A phenylalanine on the N-terminal loop of Microvirga phosphomevalonate kinase marks this binding site, offering an aromatic ring beside a helical surface rich in glutamates. The binder is a nanobody, numbered sequentially along its chain rather than by an antibody scheme. However plausible they look, all structures and binding effects here are computed, not measured.

Target: MTTFKIKSFADLEACFDEITEERLQDTARLLSSKGATDEEIRAEIAIQRQQFDRVKAEATGTARRGGESLQ

Starting nanobody: QVQLQESGGGLVQAGGSLRLSCAASGGYDSIKVMAWFRQAPGKAREFAAGISKLGKMTDYEDSVKGRFTISRDNAKNTMYLQMNSLKPEDTAVYYCAAVTRNNGLSVDSEEAYDYWGKGTQVTVSS

Modelled complex:
């Protein structure tokens, strides 16, 4: 990825969200190419989104407790 | 191959607004990052704004921050630059740029981009 500046906590969250949504779109395309139904795709995306949300909460919680390390 | 076409340039009075468009064809789904650069008369071309594929990451050159807004409509294969509170110093040819690969270069570097439009003139009169 061409590098965007991360100057704030909000930038870190936006970067994480960009990566997450691109990964979820890739998963959906892959499952569709293998013949998965819409229900099967939605179920897998929901599982993966929950996992990404947990990782995001841990990562942003750590950065928040670490203070202003991004600056 | 990706092809970029700018539109929306023109003459506008200082304090006015203008919206530039960049339509992309020939591989839009492969575009990772898009950006606007501008070149004022007698000056080097400089970065104005950049946007990630899904629009969640943006960067702006300091002199346009708060006045310009970059956006992207992936359903229409089009990037936009909303320019508000225009100043005579914003007079330039505005270029659309795009890249389809991860290259580790800064979003504000011309070298990061492989595809360029022909440019559209923006003239801000006092």
């Amino acid at each position: 990825m061409t590098t965007f500046k991360i100057k704030s906590f909000a930038d870190l969250e936006a970067c994480f969200d960009e990566i997450t949504e691109e990964r979820l779109q890739d998963t959906a395309r892959l499952l569709s190419s293998k013949g998965a139904t819409d229900e099967e795709i939605r179920a897998e995306i929901a599982i993966q989104r929950q996992q990404f949300d947990r990782v995001k909460a841990e990562a942003t919680g750590t950065a928040r407790r670490g203070g202003e390390s991004l600056q | 191959q990706v092809q970029l076409q700018e539109s929306g340039g023109g003459l506008v009075q200082a304090g006015g607004s203008l919206r530039l468009s960049c339509a992309a064809s020939g591989g839009y789904d492969s575009i990772k990052v898009m950006a606007w650069f501008r070149q004022a008369p007698g000056k080097a071309r400089e970065f104005a704004a950049g946007i990630s594929k899904l629009g969640k990451m943006t960067d702006y050159e300091d002199s346009v921050k708060g006045r310009f807004t970059i956006s992207r409509d992936n359903a229409k294969n089009t990037m936009y630059l909303q320019m508000n509170s225009l100043k005579p110093e914003d007079t330039a040819v505005y270029y659309c740029a795009a890249v389809t690969r991860n290259n580790g270069l800064s979003v504000d570097s011309e070298e990061a981009y492989d595809y360029w439009g022909k440019g559209t003139q923006v003239t801000v009169s006092s």

At the start, the binder's V33, S52, M57, D59 and V107 surround that phenylalanine, F4. CDR2 hydrogen-bonds to target E18, while CDR3 runs along target M1 to T3. Each candidate mutates the baseline, the best nanobody so far.

What does G104→D do in CDR3, where glycine only grazes target M1 and T3?

Result: The candidate is a better predicted binder and becomes the baseline. D104 hydrogen-bonds to the backbone of M1, and binder N103 gains backbone bonds with target M1 and T2. This probably secures the target's N-terminus, outweighing the loss of binder K32's salt bridge to target E22 and binder N102's packing on M1.

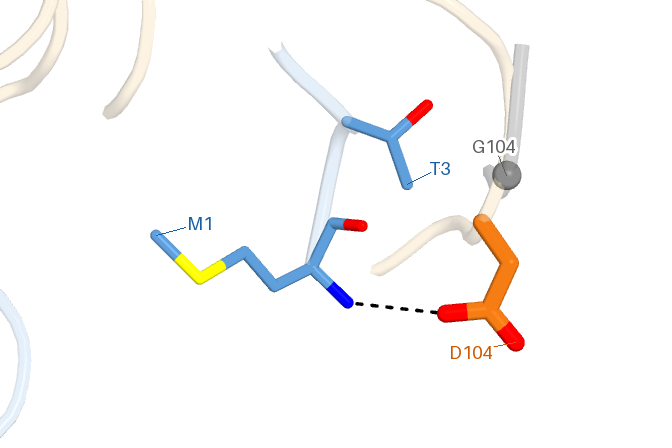
G104→D beside target M1 and T3, with the old side chain gray, the new one orange and target residues blue. In every panel, a dashed line is a polar contact in that particular model; the text goes by what most predictions agree on, which may be fewer bonds.

How does L54→F fare in CDR2, where leucine lies against target E18, E21, E22 and Q25?

Result: It is predicted to bind better and is carried forward. F54 meets the same residues and keeps the backbone bond to E18, while binder K53 gains a hydrogen bond to Q25. The broader ring may cover the helix more fully.

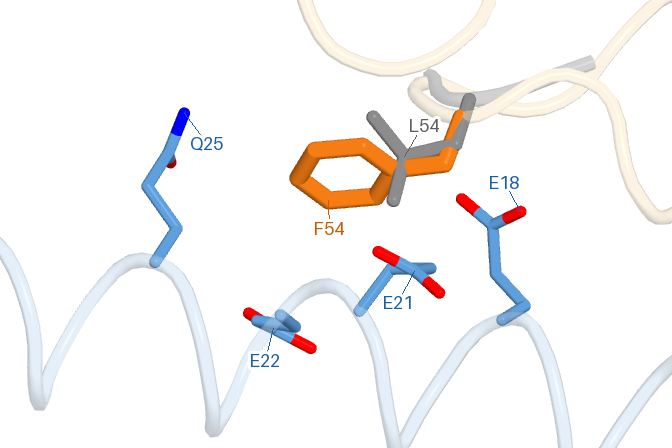
L54→F with target E18, E21, E22 and Q25.

Binder L105 pairs its backbone with that of target T3. What follows from L105→F?

Result: Predicted binding is about the same, so the baseline stands. The backbone bond persists and the ring finds no partner, suggesting that the main chain does the work here.

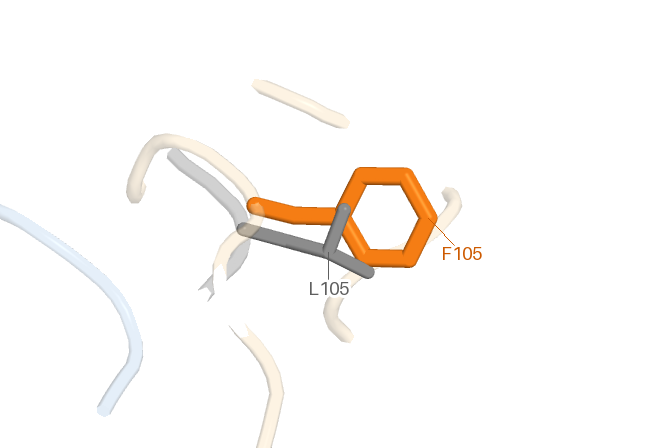
L105→F, with no target residue near enough to draw.

What about G55→H, at a CDR2 glycine that just brushes target E18?

Result: This is a poorer predicted binder and is dropped. Histidine engages E18 no further, and binder V33 loses its packing against target T2. Glycine may allow a loop shape that is awkward for residues with side chains.

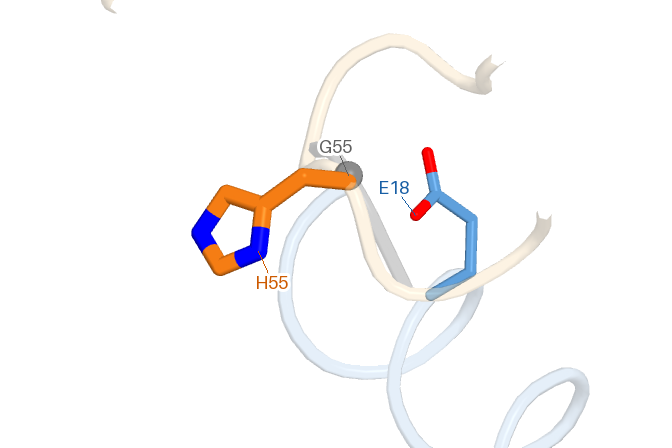
G55→H beside target E18.

Binder D29 skims target R29, K56 rests on target A14, D17 and E18, and D59 on target F4. How do D29→M, K56→G and D59→N act together?

Result: The candidate is predicted to bind far worse, and none is kept. M29 stays peripheral, and N59 contacts target F4 and K5, bonding to the latter's backbone. G56 retains its backbone bond to E18 but loses all its packing. Removing lysine from an acidic surface is a plausible cause, though it is not isolated.

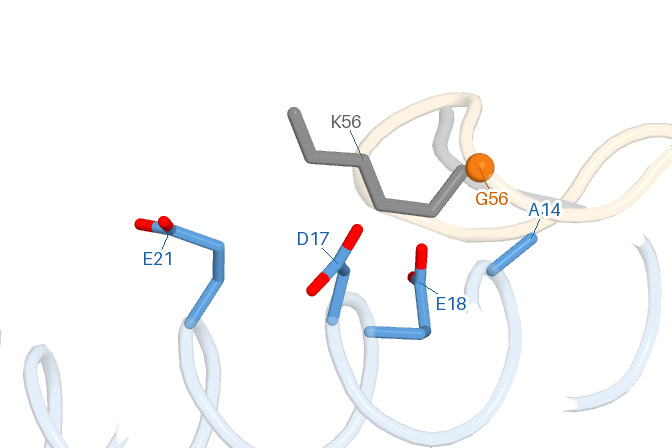
K56→G with target A14, D17, E18 and E21.

Does L105→S, which puts a small polar residue at the backbone link to target T3, change anything?

Result: Predicted binding is essentially level, and leucine stays. Serine makes the same backbone bond, so hydrophobic bulk appears unnecessary here.

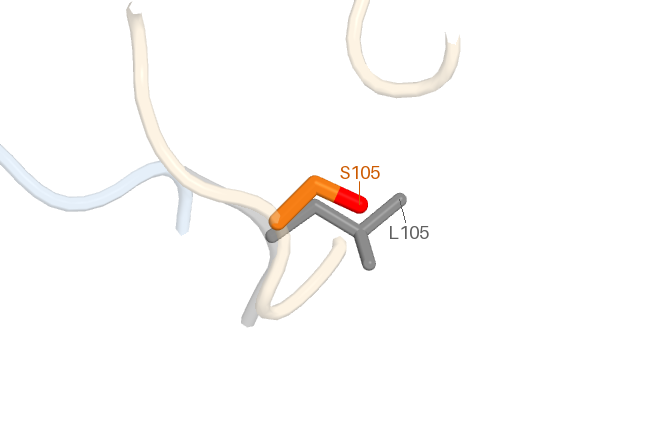
L105→S, with no target residue within drawing range.

Binder F54 covers target E18, E21, E22 and Q25, T58 hardly reaches target F4, and V107 sits against target T3 and F4. What comes of F54→H, T58→S and V107→A?

Result: A better predicted binder emerges, and all three mutations enter the baseline. H54 keeps the packing and adds hydrogen bonds to E22's side chain and backbone, while binder K53 forms a salt bridge with E22. S58 remains marginal. A107 keeps its F4 contact and backbone bond to T3 but stops packing against T3. A polar ring plausibly suits the glutamate, but the credit cannot be divided.

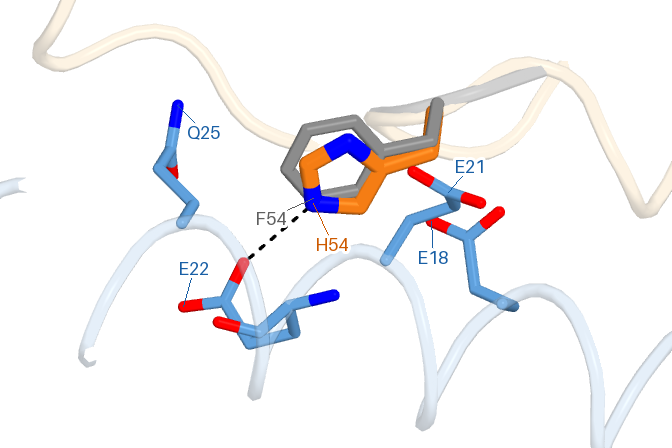
F54→H among target E18, E21, E22 and Q25.

Binder G50 and I51 lie at the fringe of target F4, and S106 at the fringe of target T2 and T3. What happens with G50→D, I51→T and S106→G?

Result: The design is a far poorer predicted binder and is set aside. It cannot be placed reliably on the target, so contacts offer no explanation. A charge near F4, a weakened nanobody core or a looser CDR3 could each contribute.

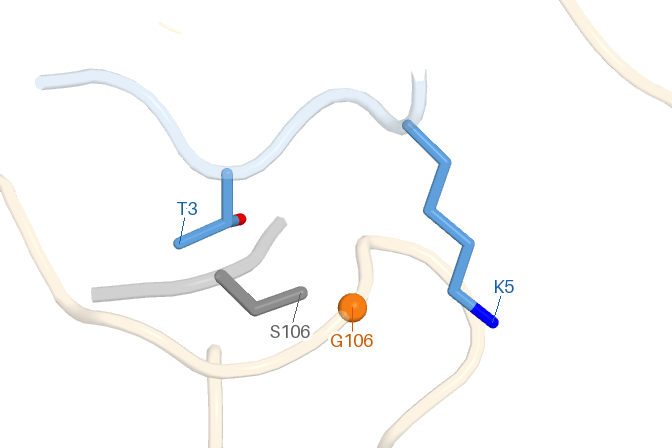
S106→G with target T3 and K5.

And S106→A alone, at that serine in faint contact with target T2 and T3?

Result: The prediction hardly moves, and serine is retained. Alanine touches the same residues just as lightly, suggesting that the hydroxyl is dispensable.

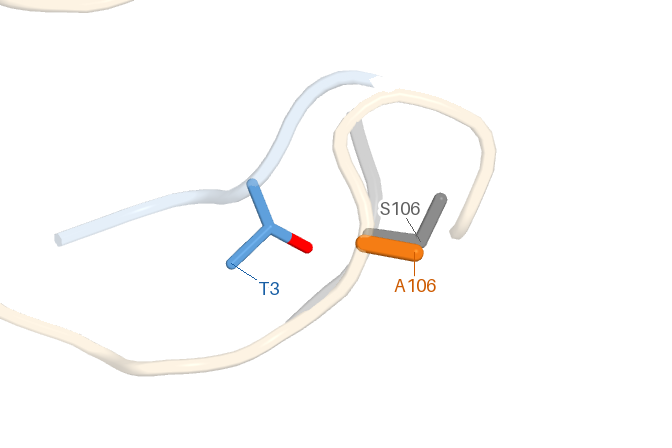
S106→A beside target T3.

Binder D59 leans on target F4 and K5 and hydrogen-bonds to K5's backbone. What does D59→V do?

Result: It is predicted to bind far worse, so aspartate stays. Valine still meets F4 but loses K5, the binding pose shifts, and binder H54 loses its bond to the backbone of target E22. Valine's side chain cannot accept a hydrogen bond, so the mutation probably removes an anchor that orients CDR2.

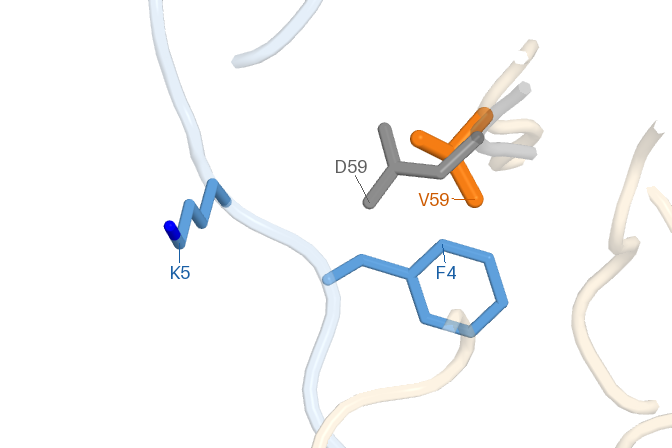
D59→V with target F4 and K5.

How does G55→R fare, placing a positive charge where glycine grazes target E18?

Result: The candidate is a poorer predicted binder and is not kept. Arginine forms no salt bridge and scarcely reaches E18. As with histidine, the cost may lie in loop geometry.

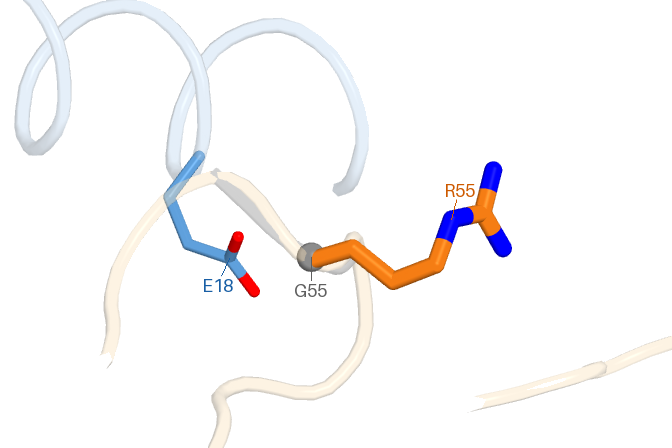
G55→R beside target E18.

What if L105→V puts a shorter, branched side chain at the backbone pairing with target T3?

Result: It is predicted to bind about as well as the baseline, which stands. The bond survives, as with phenylalanine and serine, again pointing to a main-chain role.

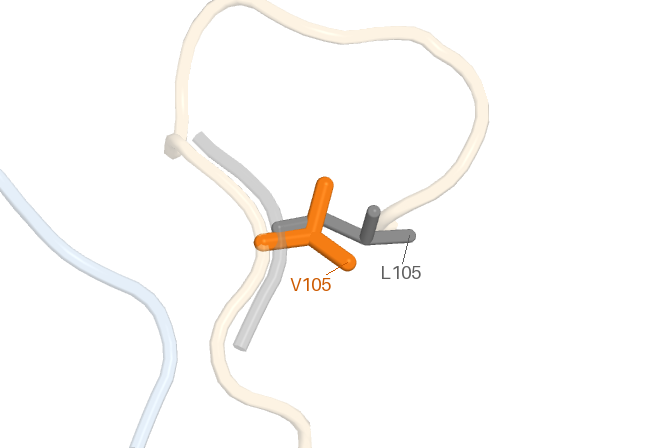
L105→V, with no target residue close enough to show.

Binder H54 hydrogen-bonds to target E22, D104 to target M1, and A107 contacts target T3 and F4. What is the effect of H54→L, D104→L and A107→V?

Result: Predicted binding is far worse, and the mutations are discarded. L54 preserves the packing without the E22 bonds, L104 loses the M1 bond, and V107 regains packing on T3. Binder K53 loses its salt bridge to E22 and its bond to target Q25. Hydrophobic contact seems a poor substitute for these polar links.

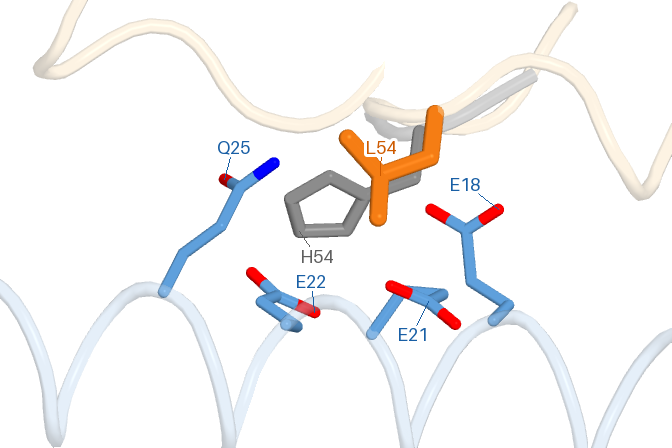
H54→L with target E18, E21, E22 and Q25.

What if H54→L and A107→V, at those same contacts, come instead with D29→S, at a CDR1 residue with no lasting target contact?

Result: This too is a far poorer predicted binder, leaving the baseline in place. S29 finds no steady partner, and position 54's bonds to target E22 vanish, along with binder K53's bond to target Q25. With D104 intact, suspicion falls on the two shared mutations, though neither is tested alone.

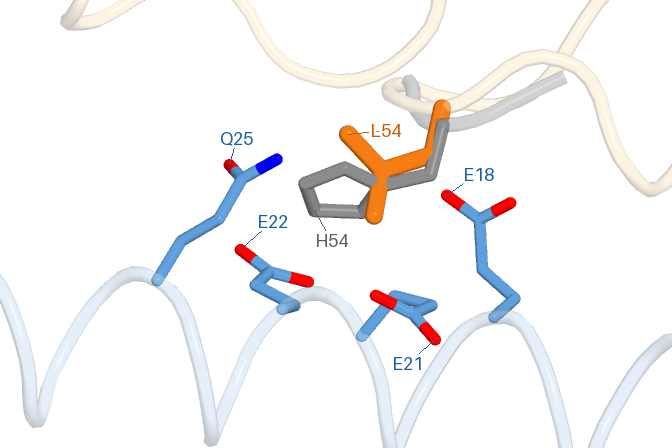
H54→L in this candidate, beside target E18, E21, E22 and Q25.

Does D104→E matter, lengthening the side chain that bonds to the backbone of target M1?

Result: Little changes in predicted binding, and aspartate remains. Glutamate makes the same bond, so a carboxylate of either length appears to serve.

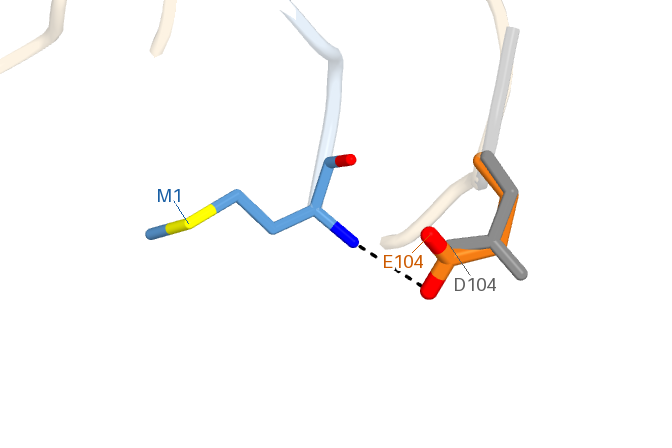
D104→E beside target M1.

What does S58→G do, at a CDR2 serine only glancing off target F4?

Result: The candidate is predicted to bind far worse and is dropped. G58 is equally marginal, but binder S52 loses its packing on F4, and binder H54 and D104 lose their bonds to the backbones of target E22 and M1. Glycine may loosen the strand that supports the binding surface.

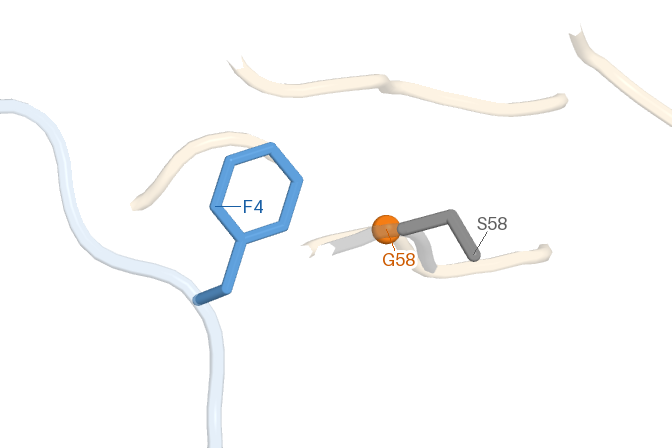
S58→G beside target F4.

The best design overall carries L54→H, T58→S, G104→D and V107→A, and is predicted to bind far better than the start, with a confidently modelled interface.

Final nanobody: QVQLQESGGGLVQAGGSLRLSCAASGGYDSIKVMAWFRQAPGKAREFAAGISKHGKMSDYEDSVKGRFTISRDNAKNTMYLQMNSLKPEDTAVYYCAAVTRNNDLSADSEEAYDYWGKGTQVTVSS

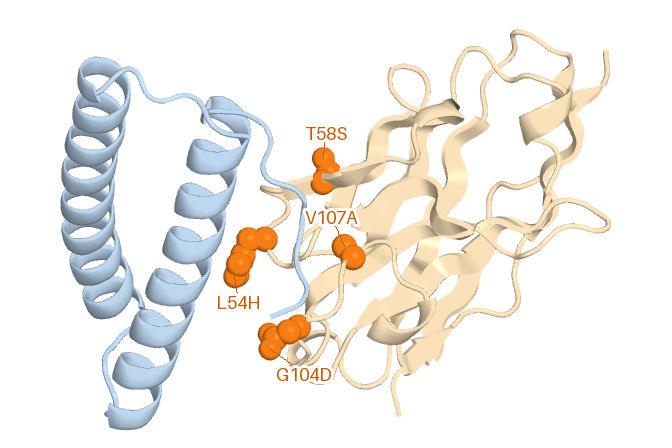
The whole final complex, with the target pale blue, the binder pale orange and side chains that differ from the start as orange spheres.

What does this target want from a binder? The predictions favor enclosing target F4 with binder V33, S52, M57, D59 and A107, with D59 also hydrogen-bonding to the backbone of target K5. Along the acidic helix, they favor side chains that combine packing with polar or positive groups: binder S52 and K56 at target E18, and binder K53 and H54 at target E22. The evidence for H54 is shared with A107.

At the target's N-terminus, they favor an acidic residue at binder position 104 and backbone pairing through 103, 105 and 107. Position 105 accepts varied side chains, and 106 tolerates alanine. They disfavor large residues in place of binder G55, glycine at 58, valine at 59, and combinations that strip away K56 or trade the polar contacts at 54 and 104 for leucine.